The target is a TF-B3 domain-containing protein from Camelineae.

Target sequence: MVDTELYPDKPFDADSPWNILITLTPSDIGLSNMITFPKEIVENKMLPFLPDNFIGYLDFFDFDTEVVTTLTVKEDADGNFQFHGWSMVLQRKNYKTGDIIGFWSDAYNSRFNFQLLMIA

Starting nanobody, numbered sequentially along the chain: QVQLQESGGGSVQAGGSLRLSCVASGSTFPPVVMDWYRQAPGKQRELVAGINMLGNTAYGDFVKGRFTISRDNAKNTVYLQMDSLKPEDTAVYYCAARVVVGRADDIEYWGHGTQVTVSS

All structures and binding outcomes here are computed predictions, and none has been measured in an experiment.

## Trial 1: V32I/R98M

Binder V32, in CDR1, rests against target I100, L117 and M118. Binder R98, in CDR3, hydrogen-bonds to the backbone of target W18 and touches L21. With V32I/R98M, the binder is predicted to bind far less tightly. It cannot be placed reliably on the target, so no new contacts can be read and neither substitution can be singled out.

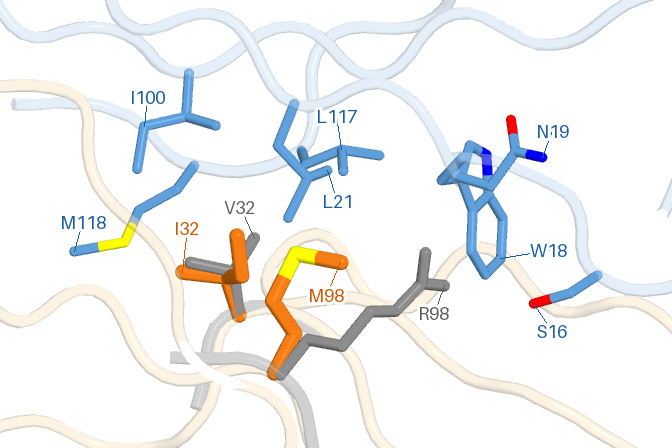
V32I/R98M laid onto the parent's pose near target W18, L21, I100 and L117, with old side chains gray, new ones orange and target residues blue. Dashes in these pictures mark polar contacts in a single prediction; only those that persist from model to model count as bonds in the text.

## Trial 2: A58F

Binder A58, in CDR2, touches target P17. The A58F variant's predicted binding is stronger than the parent's. F58 keeps that contact, and an aromatic face probably covers the proline ring better than a methyl group does. Elsewhere, binder R98 gains a hydrogen bond to the backbone of target N19, though it also nears the like-charged K45, and binder E108 forms a salt bridge with target K10. A58F is carried forward.

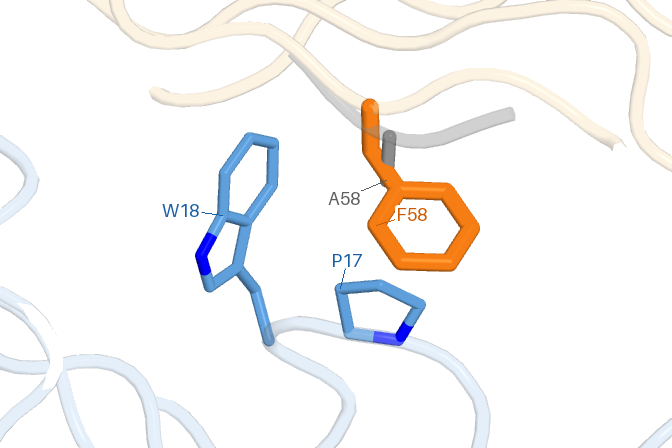
A58F with target P17 and W18.

## Trial 3: F58L/D106P

Binder F58 lies against target P17, and D106, in CDR3, against target L21. The F58L/D106P variant's modelled grip is much looser than before. L58 reaches target P17 and W18, and P106 still meets L21, but binder R98 loses target N19 and L21. Proline restricts the backbone and may distort CDR3, although the two substitutions are not separated here.

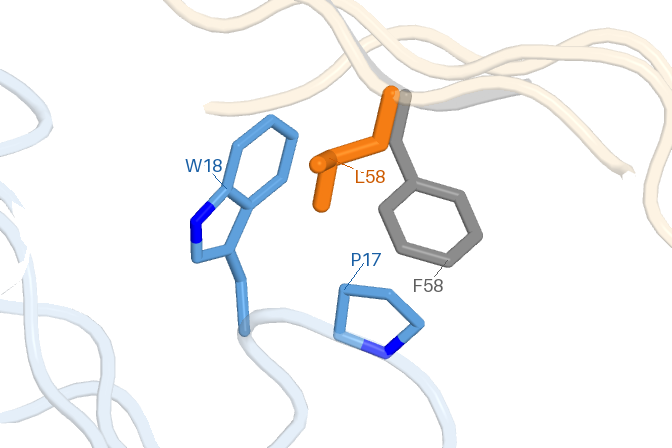
F58L with target P17 and W18.

## Trial 4: N56Y/D105N

Binder N56, in CDR2, contacts target Q115, while D105, in CDR3, only grazes target L21. The predicted verdict on N56Y/D105N is strongly detrimental. Y56 still meets Q115, N105 has no lasting contact, and binder L54 loses its backbone hydrogen bond with target L117. The bulky tyrosine may push CDR2 away from that strand, but the lost charge at 105 could also matter.

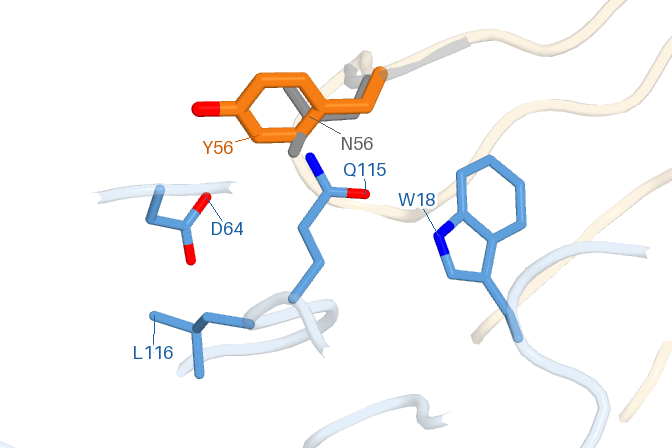
N56Y with target W18, Q115 and L116.

## Trial 5: R98M

Binder R98 hydrogen-bonds to the backbone of target W18 and N19, touches N19 and L21, and sits near K45. R98M is predicted to reduce binding sharply. Methionine keeps only the L21 contact, having no way to donate side-chain hydrogen bonds. Arginine's bonds to the target backbone seem to be worth more than relief from the nearby positive charge.

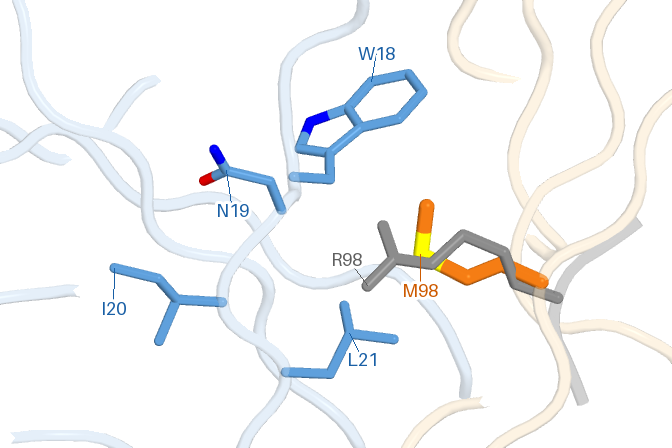
R98M with target W18, N19 and L21.

## Trial 6: L54F

Binder L54, in CDR2, nestles against target L116, L117 and I119 and shares a backbone hydrogen bond with L117. With L54F, the binder is expected to bind far less tightly. No dependable binding position emerges. A rigid ring may fit this strand less well than a branched leucine, but there are no contacts to confirm it.

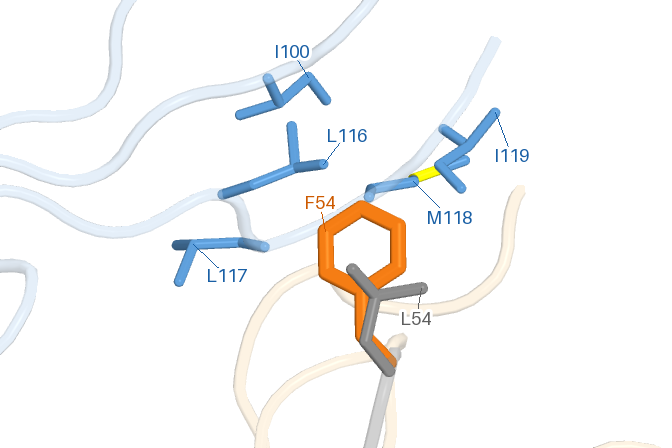
L54F laid onto the parent's pose near target L116, L117 and I119.

## Trial 7: G102F

Binder G102, in CDR3, brushes target T23. The G102F variant's computed binding is much weaker than the parent's. F102 also only brushes T23, while binder V100 and R103 gain contacts, so the interface does not explain the drop. The loop may need a backbone shape that glycine adopts most easily.

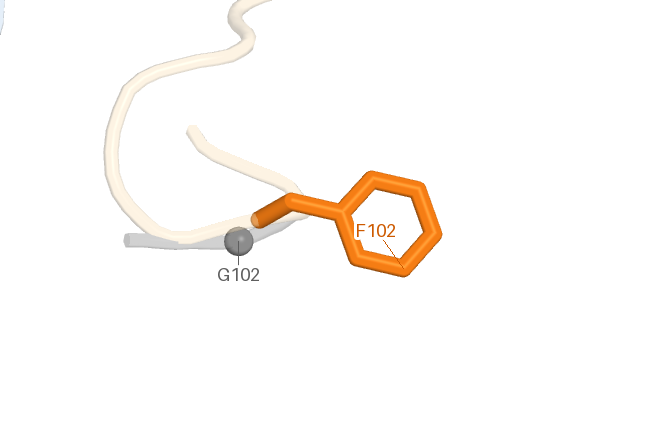
G102F, with no target residue close enough to be drawn.

## Trial 8: R103G

Binder R103, in CDR3, forms a salt bridge with target D28, hydrogen-bonds to the backbone of T36, touches T25 and pairs its own backbone with that of T23. The R103G variant's predicted grip is far looser than before. Glycine holds none of these contacts, and binder L54 and R98 lose some of theirs. R103 probably anchors the loop and helps seat the whole binder.

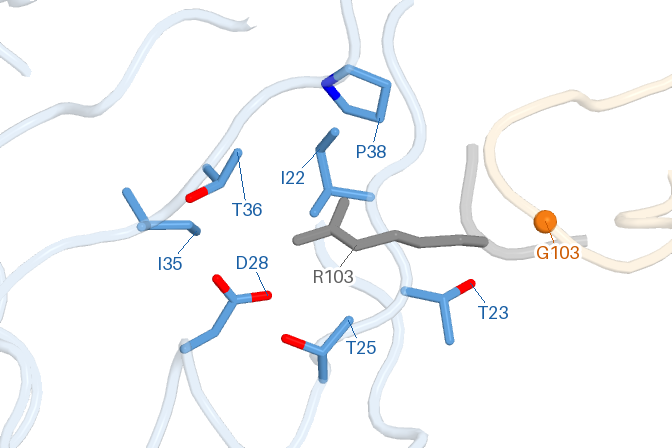
R103G with target T23, T25, D28 and T36.

## Trial 9: E108L

Binder E108, in CDR3, forms a salt bridge with target K10. The predicted verdict on E108L is detrimental. Leucine merely skims target P11 and F12, and binder R98 loses its hydrogen bonds to target W18 and N19. The acid likely serves both to pair with the lysine and to keep R98 in position.

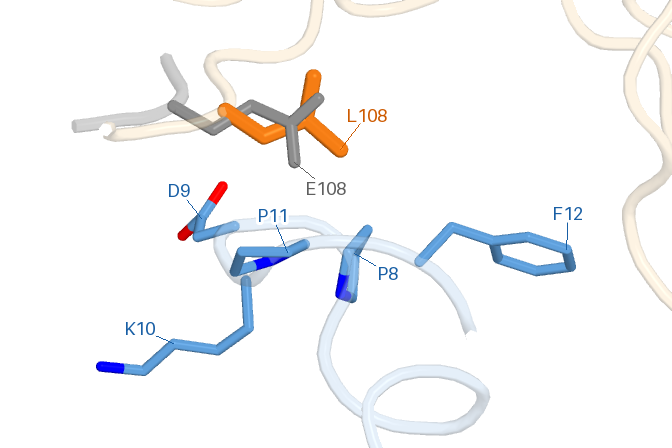
E108L with target K10, P11 and F12.

## Trial 10: V100L/R103L

Binder V100, in CDR3, touches target I100, and binder R103 engages target T23, T25, D28 and T36. V100L/R103L is predicted to reduce binding greatly. L100 adds target L21, and L103 keeps the backbone pairing with T23 but loses T25, D28 and T36. Binder D106 gains a salt bridge with target K45, while R98 loses target N19 and L21. Given trial 8, the missing arginine is the likelier cause.

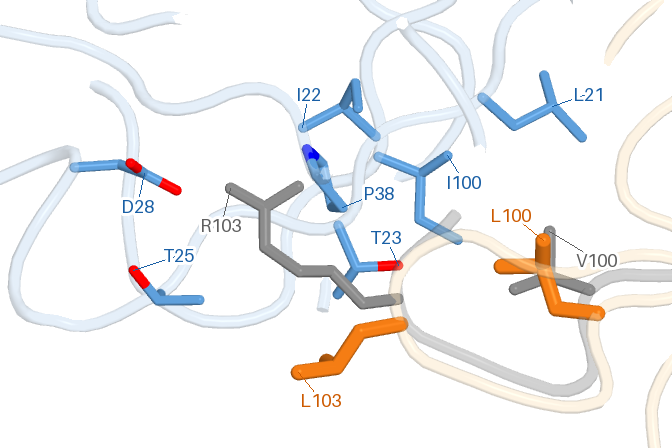
V100L/R103L with target L21, T23, D28 and I100.

## Trial 11: F58A/R98M

Binder F58 covers target P17, and binder R98 bonds to the backbone of target W18 and N19. With F58A/R98M, the binder is predicted to bind much less tightly, and its placement becomes uncertain. This agrees with trials 2 and 5, which separately favor phenylalanine and arginine at these positions.

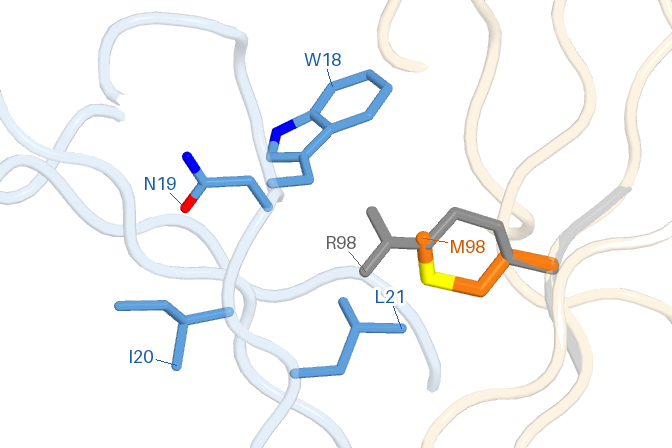
R98M laid onto the parent's pose near target W18, N19 and L21.

## Trial 12: N52I/V100Q

Binder N52, in CDR2, sits against target W18 and L117, and binder V100 against target I100. The N52I/V100Q variant's modelled binding is weaker than the parent's. I52 keeps the same neighbors, and Q100 adds hydrogen bonds to target T23 and the backbone of L21. However, binder M53 loses its backbone bond with target L117, and R98 loses target N19 and L21. The new bonds apparently do not repay these losses, whichever substitution causes them.

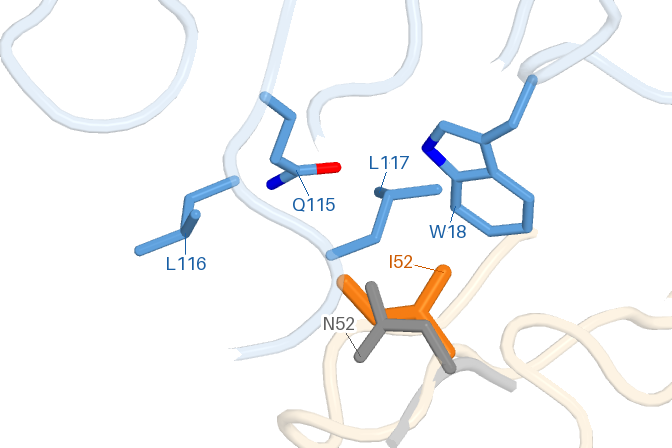
N52I with target W18 and L117.

## Trial 13: I51V/R103Q

Binder I51, in CDR2, has only a glancing contact with target W18, while binder R103 reaches target T23, T25, D28 and T36. The I51V/R103Q variant's computed grip is much looser than before. V51 still just reaches W18. Q103 retains T23 and T25 but loses D28 and T36. Although I51V may contribute, every replacement of R103 so far gives up these last two partners, suggesting that its length and charge matter.

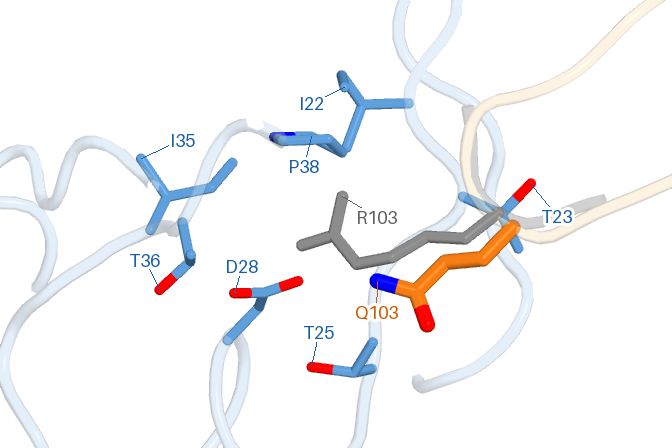
R103Q with target T23, T25, D28 and T36.

## Trial 14: N52A/I107Y

Binder N52 contacts target W18 and L117, and I107, in CDR3, has no regular partner on the target. The predicted verdict on N52A/I107Y is beneficial. A52 keeps both contacts, Y107 remains off the target, and the binder shifts. Binder P30 now meets target M118, and N56 touches target W18 and hydrogen-bonds to the backbone of L116. Binder R98 gives up target N19, and A104 leaves target P38.

A smaller residue at 52 may let CDR2 settle closer, or Y107 may reshape CDR3, so neither gets sole credit. Both are carried forward.

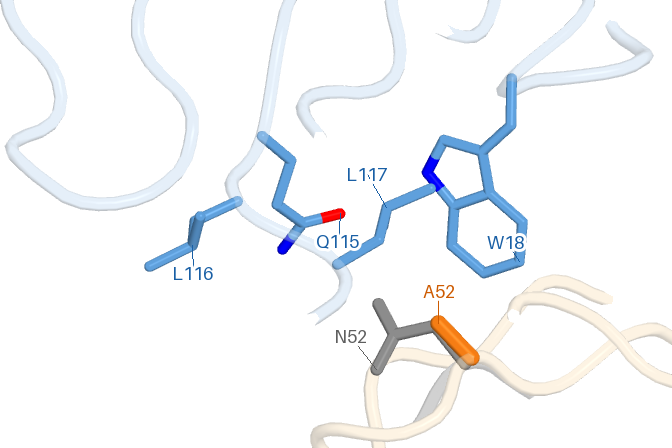
N52A with target W18, L116 and L117.

## Trial 15: L54F

In the new parent, binder L54 touches target L116 through I119 and keeps its backbone bond with L117. L54F is predicted to reduce binding. F54 retains that bond but loses target M118, the binder shifts, and its M53 no longer pairs with the backbone of target L117. As in trial 6, the ring seems a poorer fit than leucine.

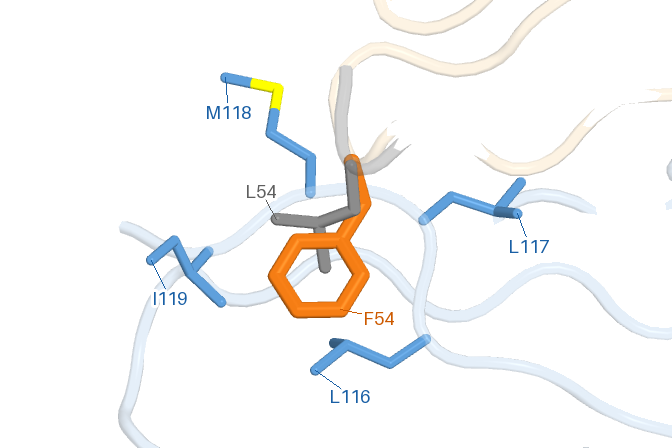
L54F with target L116, L117, M118 and I119.

## Trial 16: D35T/F58L

Binder D35, in CDR1, makes no consistent target contact, and F58 now lies against target P17 and W18. With D35T/F58L, the binder is expected to bind about as tightly as the parent, which is kept. The pose shifts, but T35 stays off the target and L58 retains both contacts. Leucine may therefore suffice at 58. That points toward D106P as the problem in trial 3, although the parent differs.

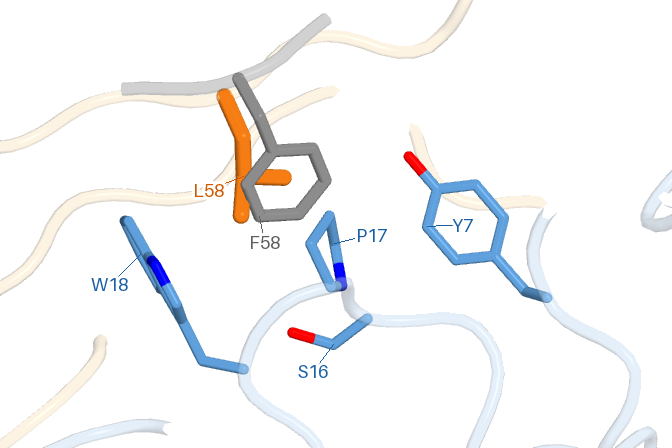
F58L with target P17 and W18.

## Trial 17: I51F

Binder I51 lightly touches target W18. The I51F variant's predicted binding is far weaker than the parent's, and no trustworthy complex is obtained. So slight a contact does not explain this. Position 51 usually faces into a nanobody's core, where a larger ring could disturb the base of CDR2.

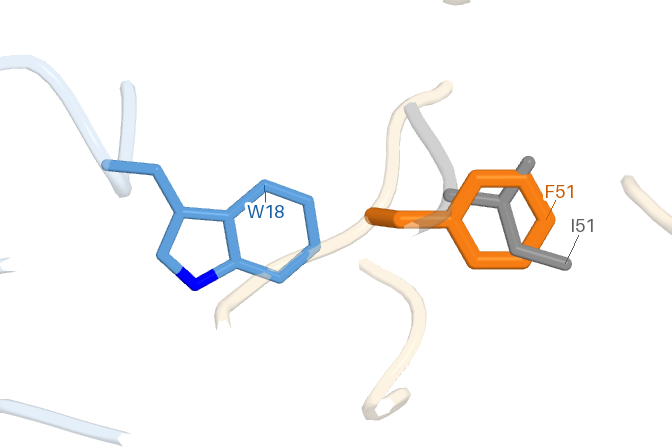
I51F laid onto the parent's pose near target W18.

## Trial 18: R98P/G102L

Binder R98 bonds to the backbone of target W18 and touches L21, and the backbone of binder G102 now hydrogen-bonds to target T23. The R98P/G102L variant's modelled grip is far looser than before. P98 has no stable contact, and L102 only grazes T23. The binder shifts and loses the bonds from its M53 and N56 to target L117 and L116. Either substitution could be responsible, since trials 5 and 7 disfavor changes at each position.

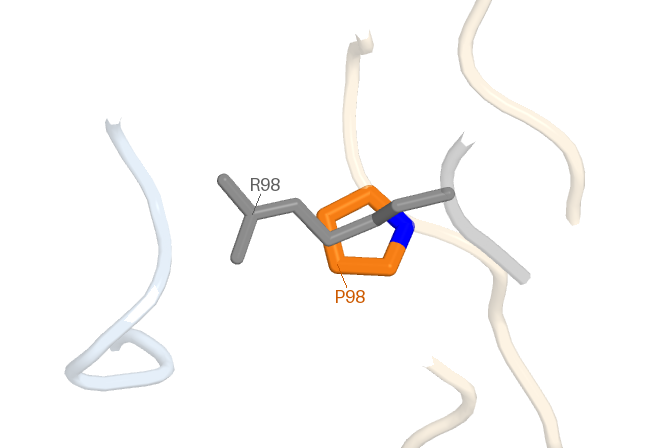
R98P, with the parent laid onto the new pose and no target residue close enough to be drawn.

## The resulting design

The best design overall comes from trial 14 and carries N52A/A58F/I107Y. It is predicted to bind far better than the starting nanobody, with a confidently modelled interface.

Final sequence: QVQLQESGGGSVQAGGSLRLSCVASGSTFPPVVMDWYRQAPGKQRELVAGIAMLGNTFYGDFVKGRFTISRDNAKNTVYLQMDSLKPEDTAVYYCAARVVVGRADDYEYWGHGTQVTVSS

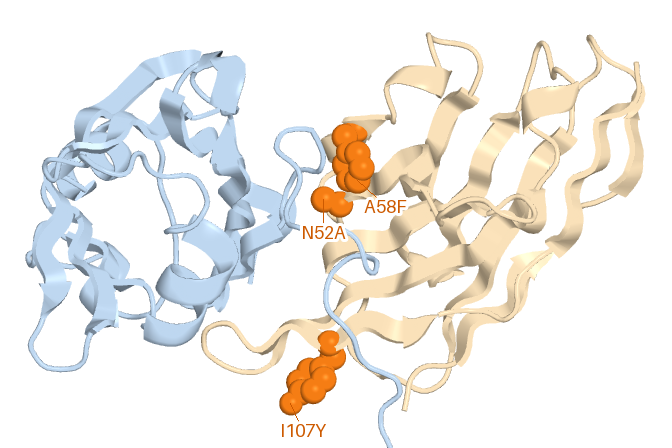
The final complex, with the target pale blue, the binder pale orange and side chains that differ from the start as orange spheres.

## What this target wants

The predictions favor two arginines in CDR3. Binder R98 bonds to the backbone of target W18, and binder R103 reaches target D28 and T36 while pairing its backbone with T23. Glycine is favored at binder position 102, and an acid at 108.

On the hydrophobic side, binder P30, V32, M53 and L54 cover target I100 and the stretch from L116 to I119, with M53, L54 and N56 adding hydrogen bonds to its backbone. The predictions favor leucine at 54 and a sizeable nonpolar side chain at 58, phenylalanine or perhaps leucine, over target P17 and W18. Alanine at 52 and tyrosine at 107 are supported only as a pair.

The predictions argue against replacing either arginine, against phenylalanine at binder positions 51, 54 and 102, and, less certainly, against tyrosine at 56 and proline at 106. They also give little reward for new contacts that come at the cost of existing hydrogen bonds to the target's backbone.